Mutating a nanobody against a bacterial WGR domain protein

The target was a small bacterial protein containing a WGR domain, and the binder was a nanobody. All structures and binding effects here were computed rather than measured, and they may be mistaken.

Target sequence: MDFEQAPDSFGYIVFDRTDREADARRFYMIAWQSTLLDDGAVVRVFGRKGRWKRIITTPYPSLQAAWPLIRATVKTRLRHQYRIVESG

Starting nanobody: QVQLQESGGGLVQPGGSLRLSCAASGSISGIKIMGWYRQVPGKERELVATIFPLGTTIFADSARGRFTISRGNAKNTVYLQMNNLKPEDTAVYYCWSLSLGGGPETTWGQGTQVTVSS

The predicted pose of the binder on its target:
């Protein structure tokens, strides 16, 4: 879904894609981890091959401020043939 | 801090089954992802199975169709059911988790040995 405005809340989305030339599936998760206040961080977790994962954390003062990154990330994953397999 | 404890490893004949358990303790409320890796000595750790918060699972091709991953009712325990075991499945199996509570943190268990031989 392509939302211009941030929703009131956002949990996480998990994506996967089967890589035909590799032994392991690829996955990608994007999550919003908020504090008790309005601020928080976007956490992006992705991996390939079982031994490594990359975790990127980007702080934002609010979900509204983080929304452009979240929206762009979702659009990019879908364009690259990832499918959404779970969200909450 | 999260601590992980594996159990259920052992010696089994080809074609047999084992069920591995991983119990999480400590600051477990932030755990989002759990799963299993395995390692043959001298080789890199290999992803076996991953389970996400609502139960979506991802398996290595070598495990697909033979292994099942699930969470216990308490949500702090993860199981790996391994059926139709082969000698190639011999490895140390490690539980792992990703917690997001106080920032992203990956935790590994100590490992449990699985040996498949006649």

The site lay mostly on the target's β-strands, where aromatic and aliphatic side chains mix with polar and charged ones. Residues are numbered sequentially along each chain, without an antibody numbering scheme. Each candidate was made from the best design so far, the template, and compared with it. The starting nanobody, which could not be placed reliably on the target, was the first template.

1. For F52L with I58L, both in CDR2, the predicted outcome was a loss of affinity. Leucine replaced an aromatic ring and a β-branched side chain. Neither design had a dependable pose, so contacts could not explain the difference, and the template stayed.

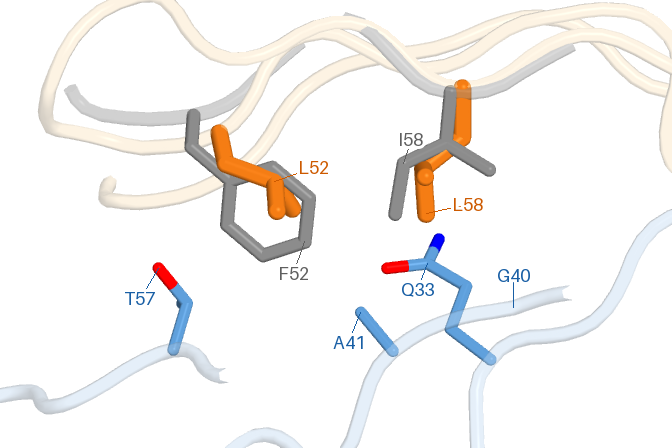
F52L and I58L overlaid near target Gln33 and Thr57, with old side chains gray, new ones orange and target residues blue. Each close-up shows one of several predicted models, with close polar atoms joined by dashes; some don't hold up in repeat predictions, and the text doesn't count them.

2. In the F52Y, T57V, F59L variant, the modelled hold on the target was weaker. These CDR2 mutations added a hydroxyl at 52, removed one at 57 and gave up a ring at 59. The binding mode remained uncertain, and none was kept.

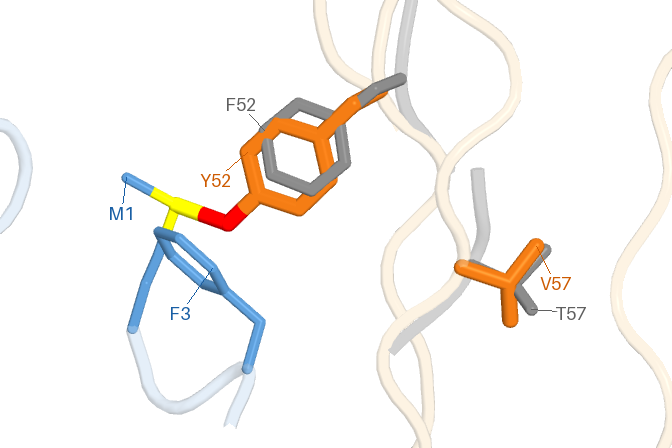
F52Y and T57V overlaid near target Met1 and Phe3.

3. L54Y, T57A and I58L together made for a worse predicted binder. CDR2 gained a bulky ring at 54 and lost β-branching at 57 and 58. With no trustworthy complex to inspect, the cause stayed unknown, and the template was unchanged.

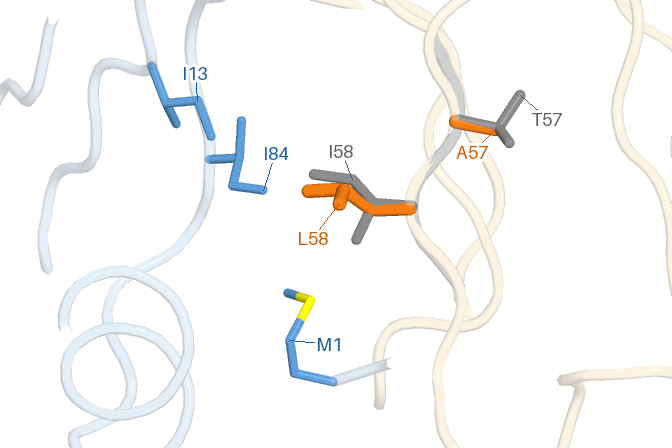
I58L and T57A overlaid near target Met1, Ile13 and Ile84.

4. For F52I and T56N in CDR2, with T106D in CDR3, the calculation gave lower affinity. The candidate lost a ring and gained an amide and a negative charge, but it too found no convincing position on the target and was dropped.

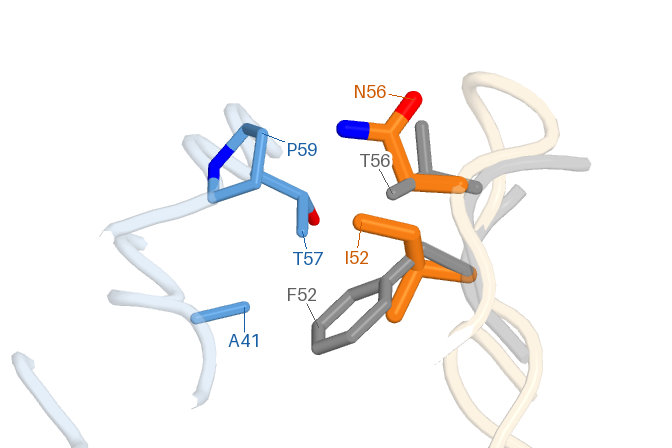
T56N and F52I overlaid near target Ala41, Thr57 and Pro59.

5. With G102R and P104T in CDR3, the predicted hold was stronger. A credible pose now emerged, in which the binder's Thr104 hydrogen-bonded to target Thr57 and its Arg102 grazed target Gln33. Replacing proline frees a backbone NH, threonine adds a hydroxyl, and replacing glycine restricts the loop. Any of these may have helped CDR3 settle against the strands. The pair became the template.

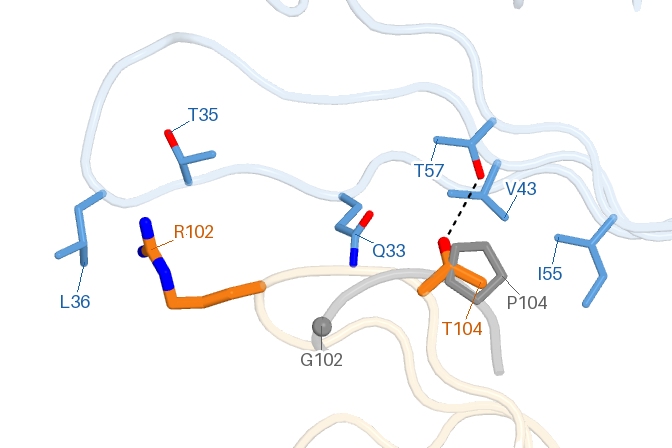
P104T and G102R beside target Gln33, Leu36 and Thr57.

6. F52H alone made for a far worse binder in the prediction. The binder's Phe52 had packed against target Val14 and Met29, whereas with histidine the pose was no longer reliable. That greasy patch probably offered little to satisfy the imidazole's polar nitrogens. Phenylalanine stayed.

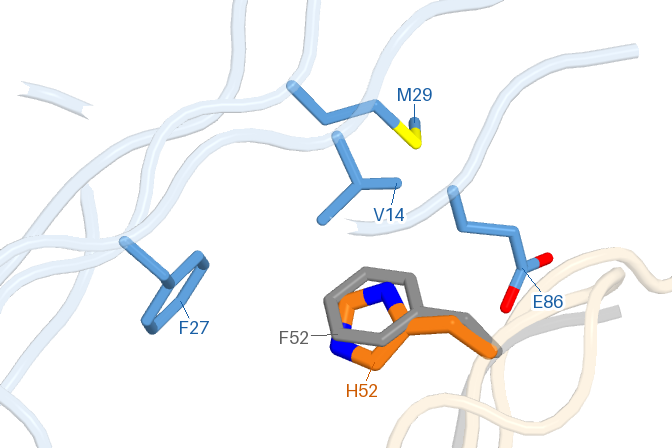
F52H superposed on the template's pose, with target Val14, Phe27 and Met29.

7. For I58P with T104A, the expected outcome was a large loss of affinity. In the template, Ile58 had rested on target Phe27 and Thr104 had bonded to target Thr57; the candidate had no well-defined pose. Proline may have distorted CDR2, and alanine lacks the bonding hydroxyl. The effects could not be separated, and both mutations were discarded.

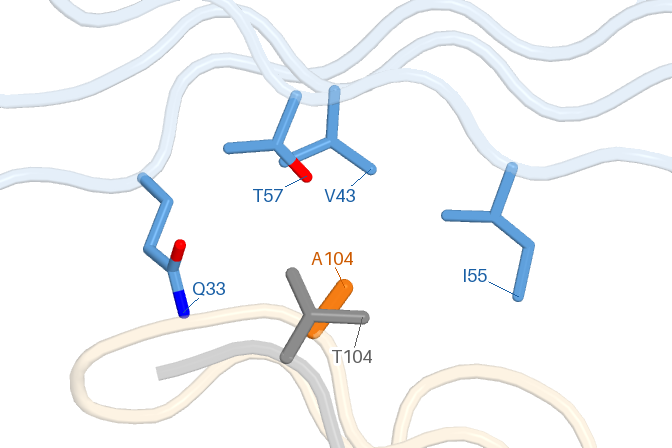
T104A superposed on the template's pose, with target Gln33, Val43 and Thr57.

8. In the I58F variant, the computed grip was stronger. Isoleucine had packed only on target Phe27, but phenylalanine also reached target Arg25, Arg26 and Lys49. A broad ring suits both an aromatic neighbour and the long aliphatic stems of basic residues. The wider packing apparently outweighed a lost backbone hydrogen bond from the binder's Leu100 to target Gln33, and Phe58 entered the template.

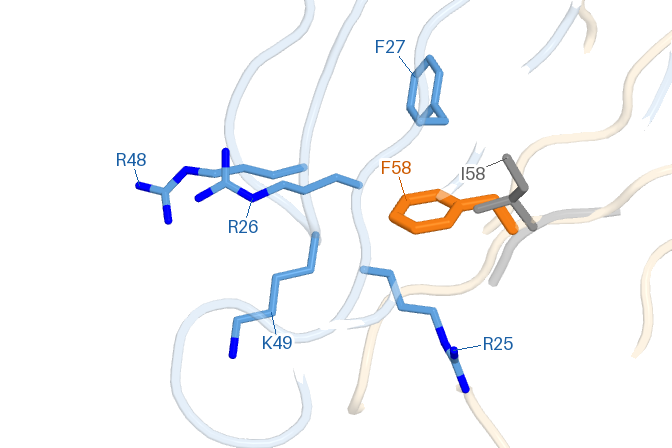
I58F beside target Arg25, Arg26, Phe27 and Lys49.

9. I33V, in CDR1, made for a worse predicted binder. Valine, one carbon smaller, still packed on target Met29, and the bond from the binder's Leu100 to target Gln33 returned. However, the binder's Lys32 left target Met29, and its Asp61 lost a salt bridge to target Lys49. The cost may have come from these indirect shifts. The template was retained.

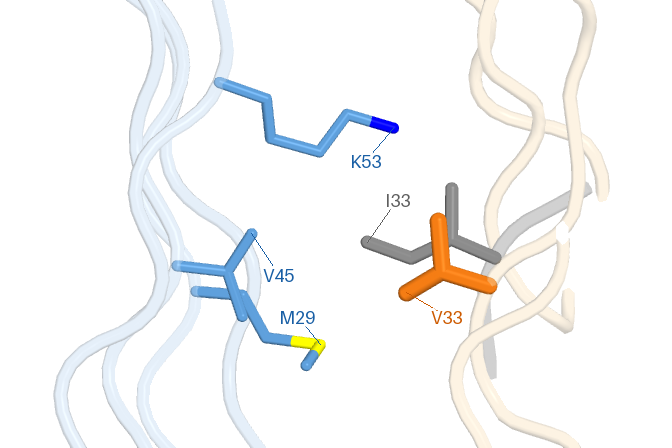
I33V beside target Met29, Val45 and Lys53.

10. For L100I, G101S and T106E, all in CDR3, the prediction was a gain of affinity. Leu100 had packed on target Val43, and isoleucine covered Gln33 as well. Residue 106, previously just brushing target Ile55, now formed a salt bridge with target Lys53. Ser101 touched target Gln33 and Ser34 only lightly, giving up glycine's backbone bond to Gln33, but the binder's Thr104 gained one. The binder's Arg102 also settled on target Leu36, and its Ile31 on target Tyr12.

The Lys32 and Asp61 contacts lost in candidate 9 disappeared here too, so they were evidently dispensable. Closer packing and charge pairing may both have contributed, and all three mutations went forward.

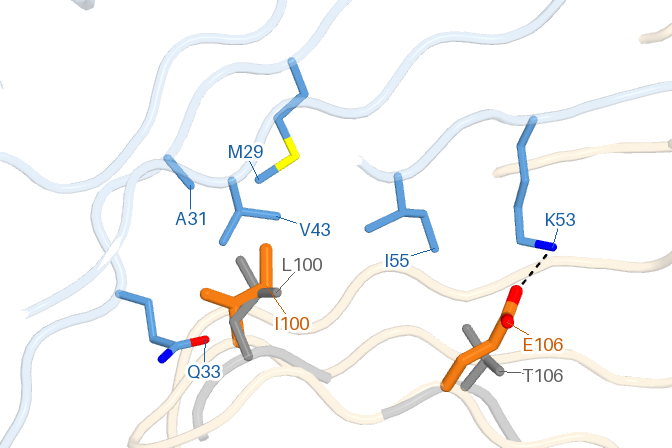
L100I and T106E beside target Gln33, Val43, Lys53 and Ile55.

11. In the I33V, S99L, G103T variant, the predicted hold was stronger. The contacts hardly explained it: binder residue 33 still packed on target Met29, 99 had no stable partner before or after, and 103 still only skimmed target Gln33. The CDR3 mutations might have steadied the loop. Since I33V alone had been unfavourable on an earlier template, valine could not be credited. This candidate became the template.

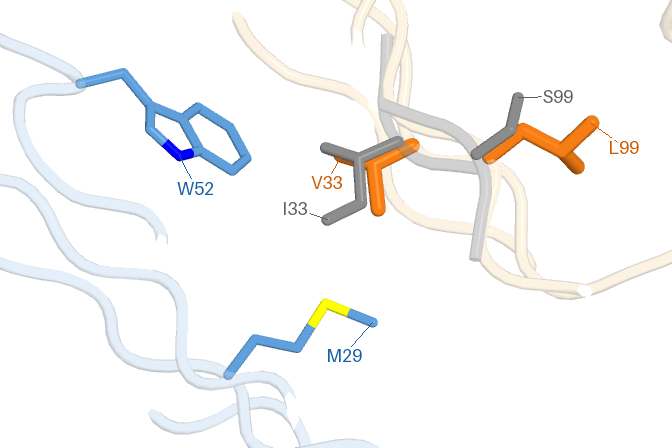
I33V and S99L with target Met29 and Trp52.

12. S101N with R102L made for a worse binder in the model. Arg102 had packed on target Leu36 and bonded through its backbone to target Gln33. Leucine instead lay against target Gln33, Thr35 and Gly40 without that bond, while Asn101 made only glancing contacts. CDR2 contacts changed too, as the binder's Phe52 left target Phe27 and its Phe58 exchanged target Arg25 and Arg26 for Val14 and Lys49. The new packing seemingly failed to repay the losses, and neither mutation was kept.

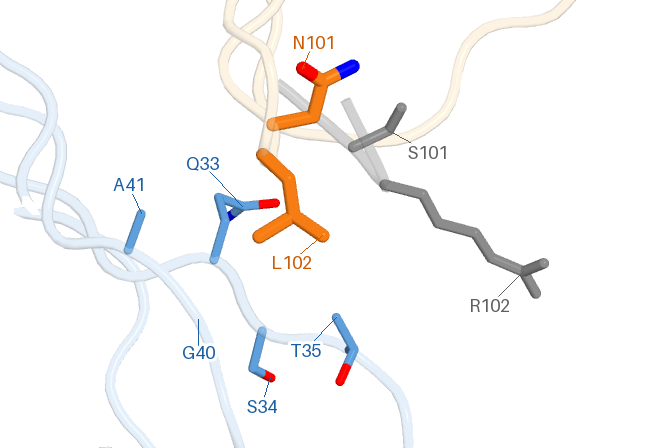
R102L and S101N overlaid near target Gln33, Thr35 and Gly40.

13. For L54N, S101E and R102K, the computed result was a steep fall in affinity. The binder's Leu54 had packed on target Glu86 and bonded to it through the backbone, while Ser101 and Arg102 had lain by target Gln33. The candidate could not be positioned with confidence, perhaps because both loops' footholds were disturbed at once. The template stood.

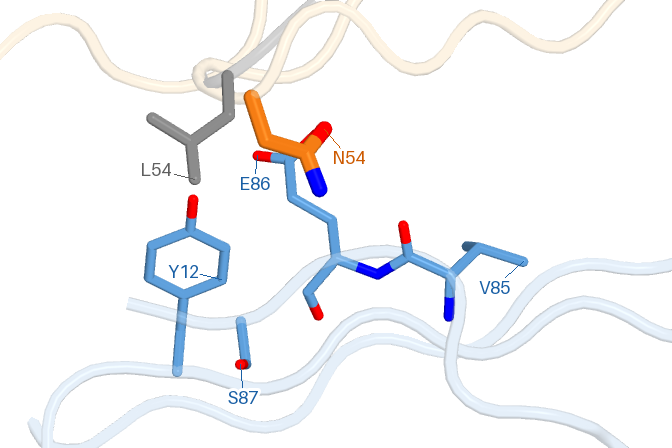
L54N superposed on the template's pose, with target Tyr12, Val85 and Glu86.

14. With L54E, G55A and R102K, the modelled hold was far weaker. Again no reliable pose remained. Glutamate at 54 would put a like charge beside target Glu86, and alanine might strain the turn where Gly55 had grazed that residue. R102K was shared with candidate 13, so it too was suspect, though never tested alone. All three were dropped.

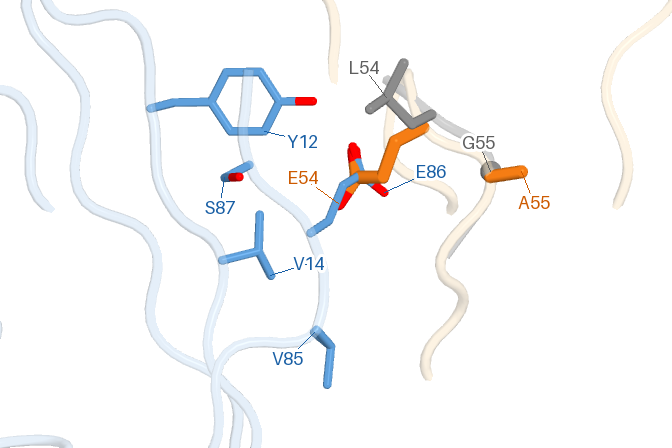
L54E and G55A superposed on the template's pose, with target Val85, Glu86 and Ser87.

15. V33P, R102G and T104P made for a much worse predicted binder. Pro33 kept the contact with target Met29, but the pose moved. Thr104 had hydrogen-bonded to target Gln33 through both backbone and side chain; proline, with neither NH nor hydroxyl, merely packed on target Val43 and Thr57. Gly102 lost both the Gln33 bond and the Leu36 packing. Reversing candidate 5's mutations probably loosened CDR3, although Pro33 may have contributed. The template remained.

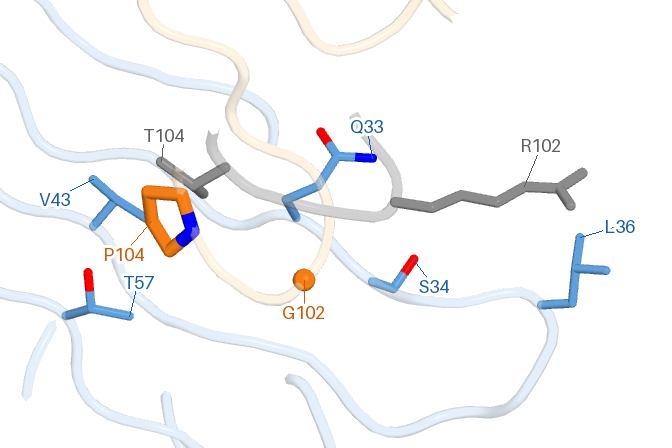
T104P and R102G beside target Gln33, Leu36, Val43 and Thr57.

16. For I31D, L54K and T56S, the predicted outcome was a loss of affinity. Ser56 preserved threonine's bonds to target Val85 and Glu86, and Lys54 kept leucine's contacts while adding a bond to the backbone of target Ser87. Asp31, however, scarcely reached target Tyr12, on which isoleucine had packed. The binder's Ile100 also moved from target Gln33 and Val43 to Tyr12 and Met29, and its Arg102 lost the Gln33 bond. The damage plausibly lay in CDR1 and CDR3, and the candidate was not kept.

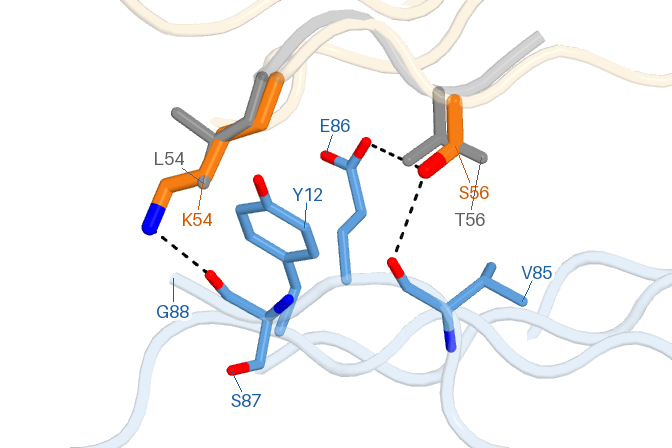
T56S and L54K beside target Val85, Glu86 and Ser87.

The best design overall was candidate 11, carrying I33V, I58F, S99L, L100I, G101S, G102R, G103T, P104T and T106E. It was predicted to bind far better than the starting nanobody, with moderate confidence in its interface.

Final sequence: QVQLQESGGGLVQPGGSLRLSCAASGSISGIKVMGWYRQVPGKERELVATIFPLGTTFFADSARGRFTISRGNAKNTVYLQMNNLKPEDTAVYYCWSLLISRTTEETWGQGTQVTVSS

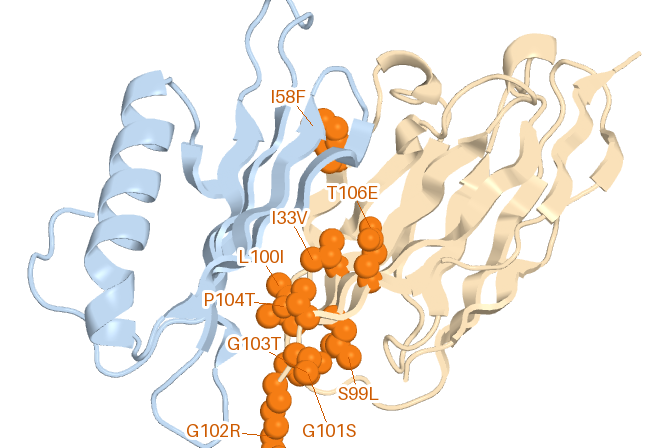
The final complex, with the target pale blue, the binder pale orange and side chains that differ from the start as orange spheres.

Against this target, the predictions favoured hydrophobic cover of the strands, flanked by hydrogen bonds. The clearest preferences, from single mutations, were for phenylalanine at binder position 52, over target Val14, Phe27 and Met29, and at 58, against target Arg25, Arg26 and Phe27. Nonpolar residues at binder positions 31 and 53 covered target Tyr12, while 33 met Met29, 98 met Ile55 and 100 met Val43.

On one flank, the models favoured the binder's Leu54 and a small hydroxyl residue at 56 along target Val85 and Glu86. On the other, they favoured its Arg102 and Thr104 bonding to target Gln33. Glu106 was retained, but its salt bridge was not among the final contacts.

The predictions argued against histidine at 52 and, less firmly because these came in combinations, against acidic residues at 31 or 54, proline at 58, and replacing Arg102 or Thr104.